Student: The target is a GerMN domain-containing protein from an unclassified Chloroflexota bacterium, possibly just one domain of it.

Its sequence is MPATPSSPSSGQTVKIFLVAISDNGVSGKKFGCDDSLVAVDVSVTPTVAVLRTALNELLSIKSDYYGQSGLYNALYQSNLEIDNLGLKNGLASIYLKGNLVLGGICDNPRVEEQLRATALQFSTVSEVEIFINGKPLAEVLSERG

The starting design, a 79-residue minibinder, is NQAERNFRAFRRQIQQANDNDYFQFDLTFEQAQRLAQRLFNAYAASRGSERRARRARRAYRRMMRVLRRRMRRRQLRQQ

Where does it sit?

Tutor: Mainly on target loops spanning S9 to Q12, T45 to A49 and F122 to V125, along with the helix beginning at V50 and a strand around L87. The binder meets them with its first and third helices, the loop at positions 25 to 27, and the end of its fourth helix. All structures and outcomes here are model predictions, so experiments might show something different.

Student: What does A32L do, in the binder's third helix?

Tutor: It ranks lower than the starting design. Alanine only grazes target V48, whereas leucine packs against it. However, binder I14 and L27 both lose their contact with that valine, suggesting that the larger side chain crowds out its neighbours. The starting design remains the current lead.

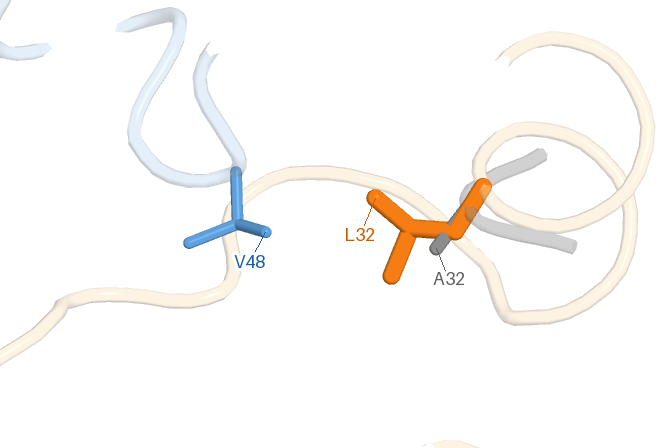
A32L beside target V48, with the old side chain in gray, the new one in orange and target residues in blue. The close-ups each come from a single predicted structure, whose polar contacts are dashed; only those that persist from model to model count as bonds in the text.

Student: And F25V, in the binder's loop?

Tutor: Predicted binding is improved, making this the current lead. Valine rests on target V48 as phenylalanine did. Binder I14 loses that contact, but binder Q24 now meets target A49, and binder D26 gains a hydrogen bond to the backbone of target R52. A smaller hydrophobic group may let the loop settle closer.

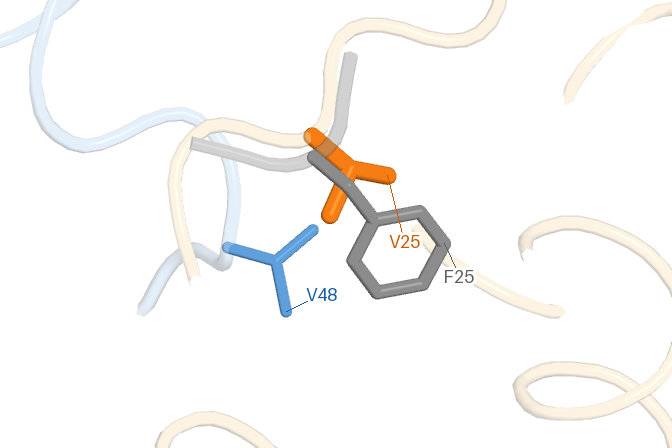
F25V next to target V48.

Student: What about R38E/L39G, in the third helix?

Tutor: The variant ranks far lower and has no reliable placement on the target. In the current lead, R38 hydrogen-bonds to the backbone of target P8 and G11, while L39 lies against target G11 and P46. Glutamate cannot donate those bonds, and glycine removes a side chain and tends to loosen helices. Either change could contribute.

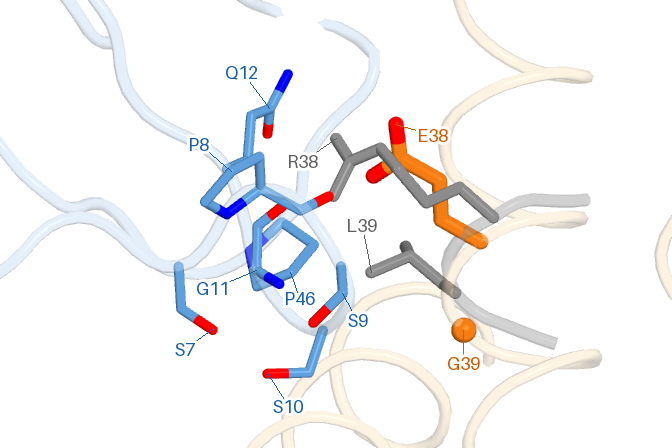
R38E/L39G laid onto the current lead's pose, with target S7 to Q12 and P46.

Student: How does A53K fare, in the fourth helix?

Tutor: It is predicted to bind much worse, with no dependable pose. Binder A53 makes no consistent contact with the target, so the contacts don't explain this. A long, charged lysine might disturb the binder's own fold.

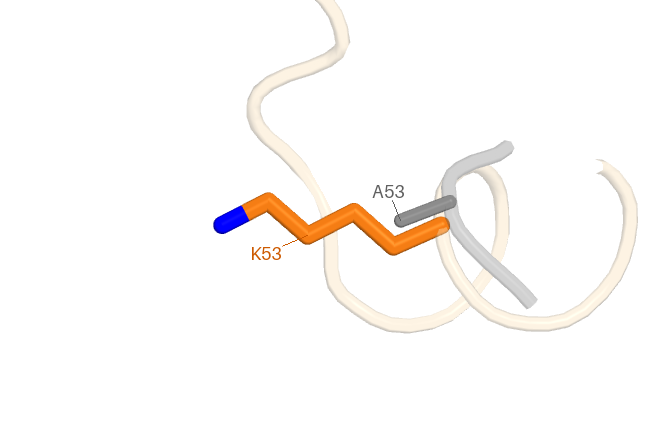
A53K laid onto the current lead's pose, with no target residue close enough to draw.

Student: What happens with Q13E, in the first helix?

Tutor: Predicted binding is essentially unchanged, and the current lead stays. Like glutamine, glutamate lies against target T47 and hydrogen-bonds to it and to the backbone of target V48. Their similar shapes and shared ability to accept hydrogen bonds probably allow the swap.

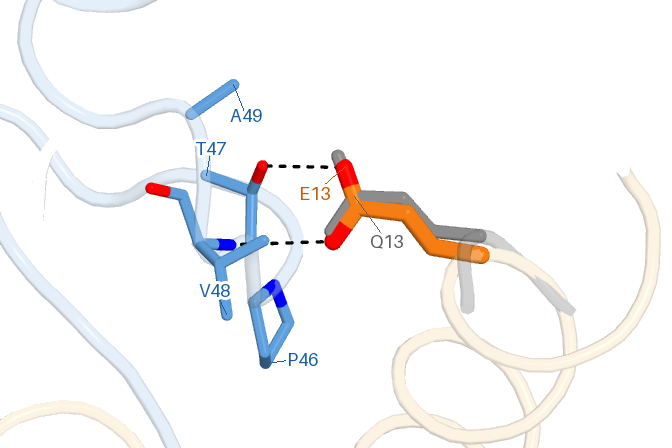
Q13E with target P46, T47, V48 and A49.

Student: And F23D, in the second helix?

Tutor: The modelled interaction gets weaker. Phenylalanine only brushes target V48, and aspartate makes no lasting contact. Nearby, binder Q24 leaves target A49 and binder D26 loses its bond to target R52, both gains that came with F25V. The effect may therefore pass through the loop, perhaps because two nearby aspartates repel each other.

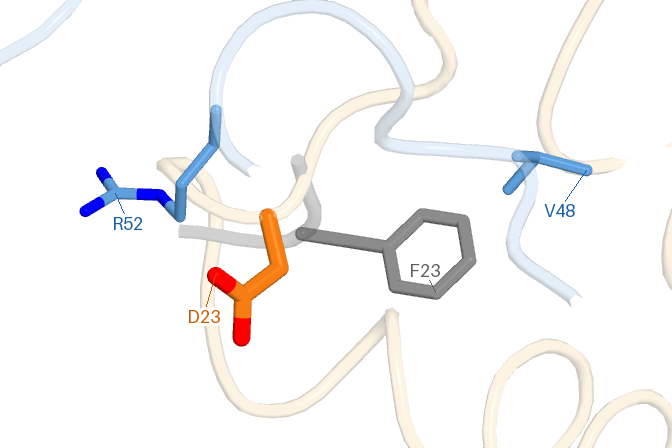
F23D with target V48 and R52.

Student: What if the first helix carries N6I/Q13E?

Tutor: That pair ranks much lower, and its position on the target becomes uncertain. Binder N6 normally hydrogen-bonds to the backbone of target S10, which an isoleucine side chain cannot do. Since Q13E alone is tolerated in this same lead, suspicion falls on N6I or on the combination.

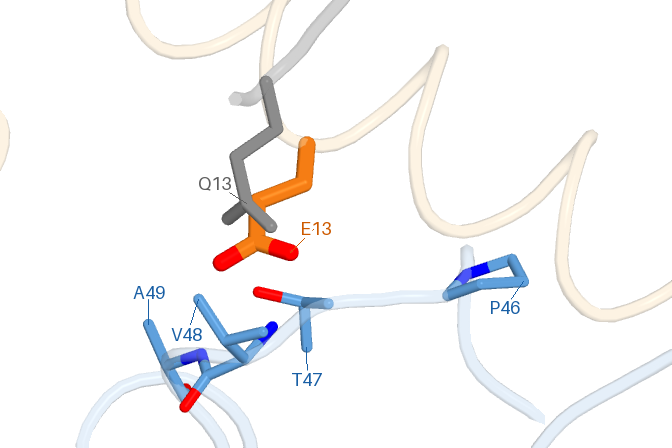
Q13E in the double variant, laid onto the current lead's pose, with target P46 to A49.

Student: How about N6H/R38D?

Tutor: It ranks about level with the current lead and is not kept. Histidine preserves the bond to the backbone of target S10 and adds one to the serine itself, consistent with position 6 suiting a polar group. The short D38 loses arginine's backbone bonds and only skims target S9. Those bonds may be dispensable, or histidine may compensate.

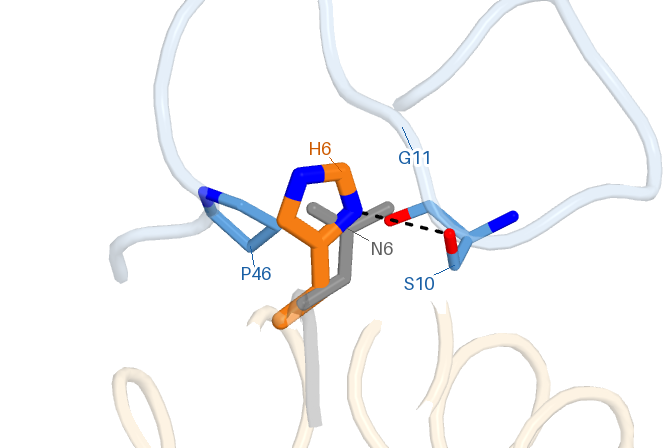
N6H with target S10, G11 and P46.

Student: What comes of F10L/D26A, in the first helix and the loop?

Tutor: This variant is predicted to bind better and becomes the current lead. Leucine keeps phenylalanine's packing on target P46 and T47 but gives up V48, which binder I14 regains. Alanine loses aspartate's hydrogen bonds to the target backbone at V48 and V50 to R52, keeps the backbone bond to target T124, and packs against target F122. Binder Q24 moves from target A49 to L85.

Burying a charge is costly, so a small nonpolar group may fit better despite the lost bonds. Neither change appears alone, though, so they share the credit.

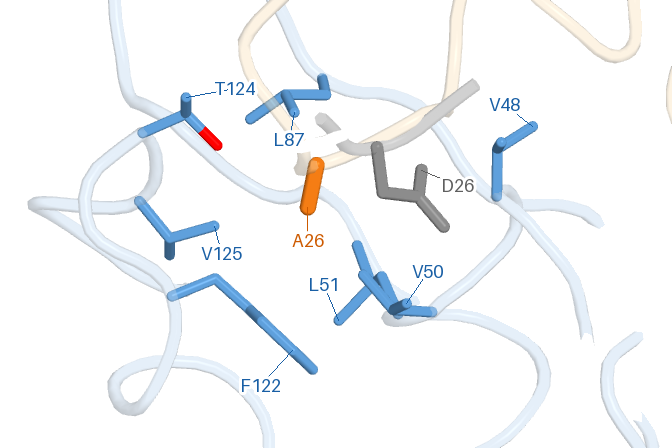
D26A with target V48, V50, L51, L87, F122, T124 and V125.

Student: What does Q13E do in this background?

Tutor: Here predicted binding is reduced. Glutamate again keeps glutamine's contacts with target T47 and V48, but binder I14 slips off V48. That contact is already absent in the earlier lead, which may explain why the same change costs something only now.

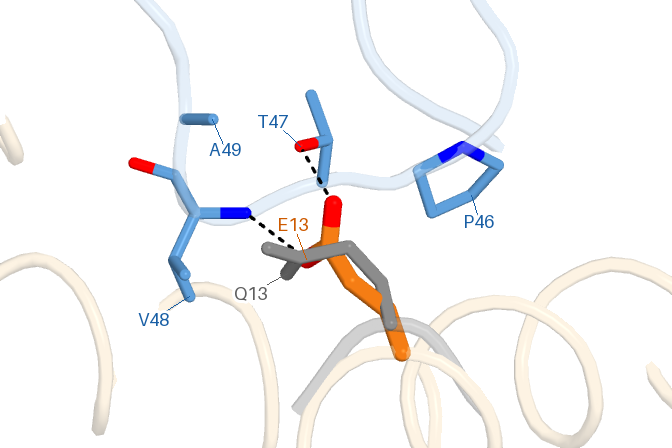
Q13E beside target P46 to A49.

Student: And L39S, in the third helix?

Tutor: The modelled interaction is about as strong as before, so L39 stays. Serine gives up leucine's packing on target G11 and P46, while binder L35 picks up target T47 and V48. A neighbouring hydrophobic residue seems able to make up the loss.

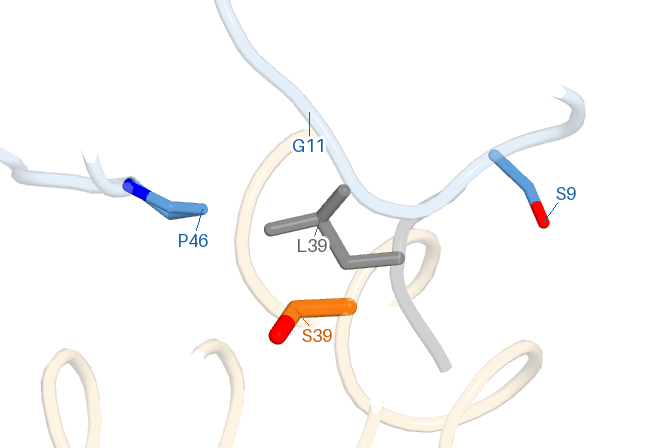
L39S with target S9, G11 and P46.

Student: Where does L10H/A26S land?

Tutor: It ranks far below the current lead, with no trustworthy pose. Binder L10 had been covering target P46 and T47, and binder A26 lay against target F122. Both replacements bring polar groups to largely nonpolar contacts, where shedding water may go unrewarded. Their separate effects are unknown.

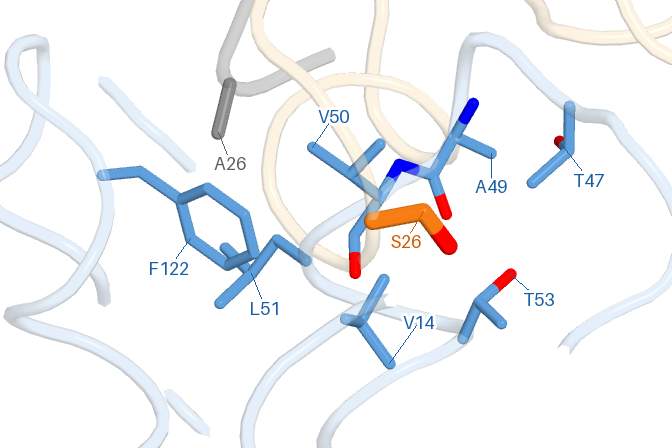
A26S in the double variant, laid onto the current lead's pose, with target V14, T47, A49, V50, L51, T53 and F122.

Student: What about A9S/L67M, in the first and fourth helices?

Tutor: The pair is predicted to bind worse. Before and after, binder position 9 only grazes target T45 and P46, and position 67 only grazes target V48. The contacts offer no explanation, although serine's weaker preference for helices could play a part.

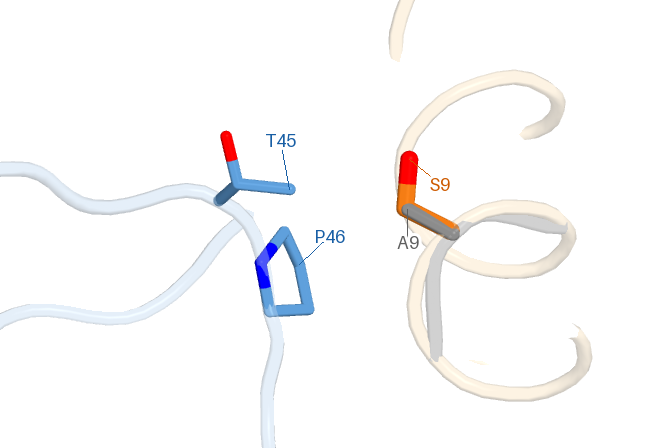
A9S near target T45 and P46.

Student: How does Q31E do, in the third helix?

Tutor: Predicted binding is practically unchanged, and the lead keeps Q31. Both side chains hydrogen-bond to target S123. A serine hydroxyl can donate to either an amide or a carboxylate, which probably explains the tolerance.

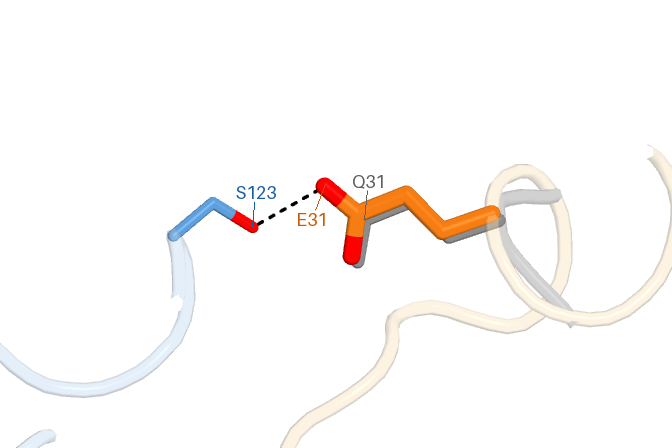
Q31E with target S123.

Student: And L10I/L39A?

Tutor: The modelled interaction gets much weaker, and the binder shifts on the target. Isoleucine keeps target P46 but loses T47, and alanine loses leucine's contacts with target G11 and P46. Binder Q31 and R38 also lose their hydrogen bonds to target S123 and G11, respectively. Given that L39S is tolerated, isoleucine's branching near the backbone may be the problem, or trimming both contacts around P46 may be too much.

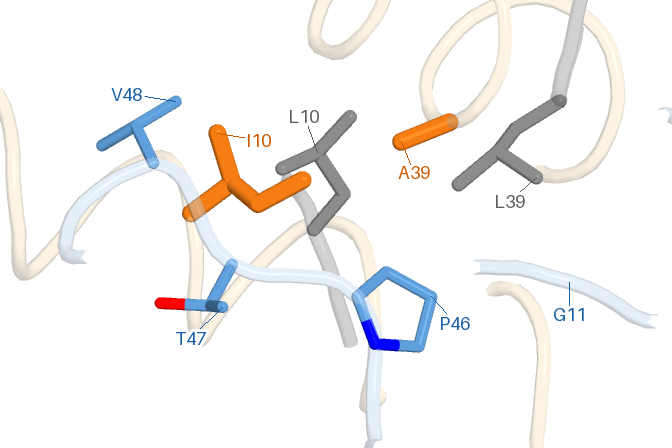
L10I/L39A with target G11, P46, T47 and V48.

Student: What is the effect of A9R, in the first helix?

Tutor: It ranks lower. Arginine reaches much farther than alanine, packing on target T45 and hydrogen-bonding to the backbone of P46. Meanwhile binder L10 loses its packing on that proline. As with A32L, a new contact appears to come at the expense of a more useful one.

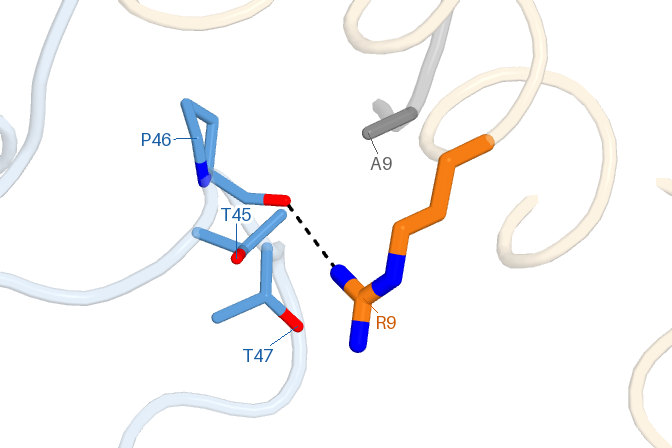
A9R with target T45, P46 and T47.

Student: What does F23D do on the current lead?

Tutor: This time it ranks higher and is carried forward. Both phenylalanine and aspartate make only glancing contact with target L87, so direct contacts don't explain the gain. With alanine at binder position 26, the earlier possible repulsion between aspartates is gone, but that is only an inference.

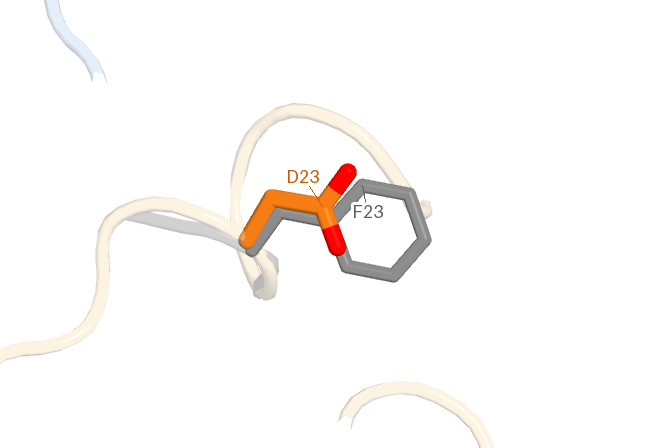
F23D, with no target residue close enough to draw.

Student: And Q13V/L27A, in the first helix and the loop?

Tutor: Predicted binding is sharply reduced, and no convincing pose emerges. Valine cannot make glutamine's side-chain hydrogen bonds to target T47 and V48, and alanine lacks leucine's reach toward target V48 and V50. Both changes strip contacts from the same stretch, so neither can be singled out.

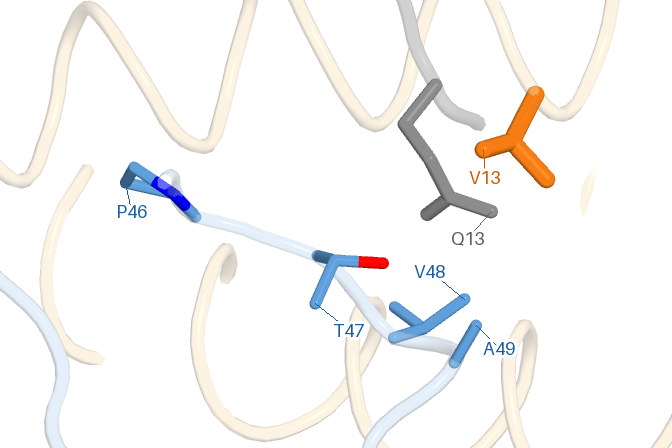
Q13V in the double variant, laid onto the current lead's pose, with target P46 to A49.

Student: Which design comes out best overall?

Tutor: The one carrying F10L/F23D/F25V/D26A, which ranks far higher than the start and has a confidently predicted interface.

Its sequence is NQAERNFRALRRQIQQANDNDYDQVALTFEQAQRLAQRLFNAYAASRGSERRARRARRAYRRMMRVLRRRMRRRQLRQQ

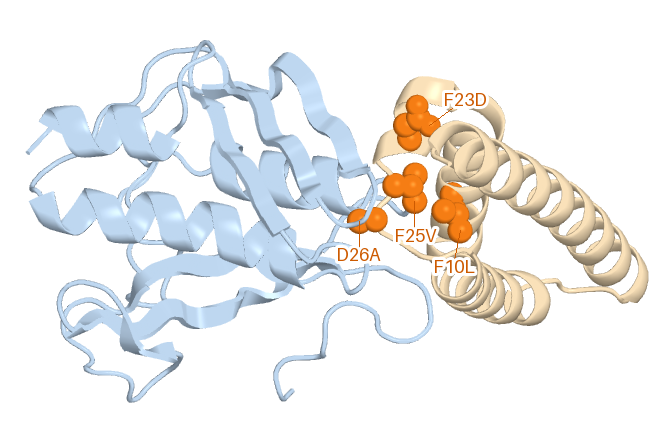
The final complex, with the target in pale blue, the binder in pale orange and side chains that differ from the start as orange spheres.

Student: So what does this target want from a binder?

Tutor: The predictions favor modestly sized hydrophobic side chains around target P46 to V50. Binder L10 covers P46 and T47, while binder I14, V25 and L27 gather around V48. Next to target F122 they favor alanine at binder position 26, at least together with L10.

Polar contacts surround that core. Binder position 6 appears to need a hydrogen-bonding group for target S10, glutamine is the safer choice at 13 for target T47 and V48, and either glutamine or glutamate at 31 serves target S123. In the best design, binder Q24 also bonds to target R52 and L85, and binder R74 and Q78 to the backbone of L87, though no variant tests these. Positions 38 and 39 allow some substitution, and aspartate at 23 helps only in the background containing L10 and A26.

The predictions argue against extra bulk at binder positions 9 and 32, lysine at 53, polar groups at 10 and 26 together, and trimming both 10 and 39 or both 13 and 27. They favor preserving the shared packing around target P46 and V48 over adding a contact that displaces it.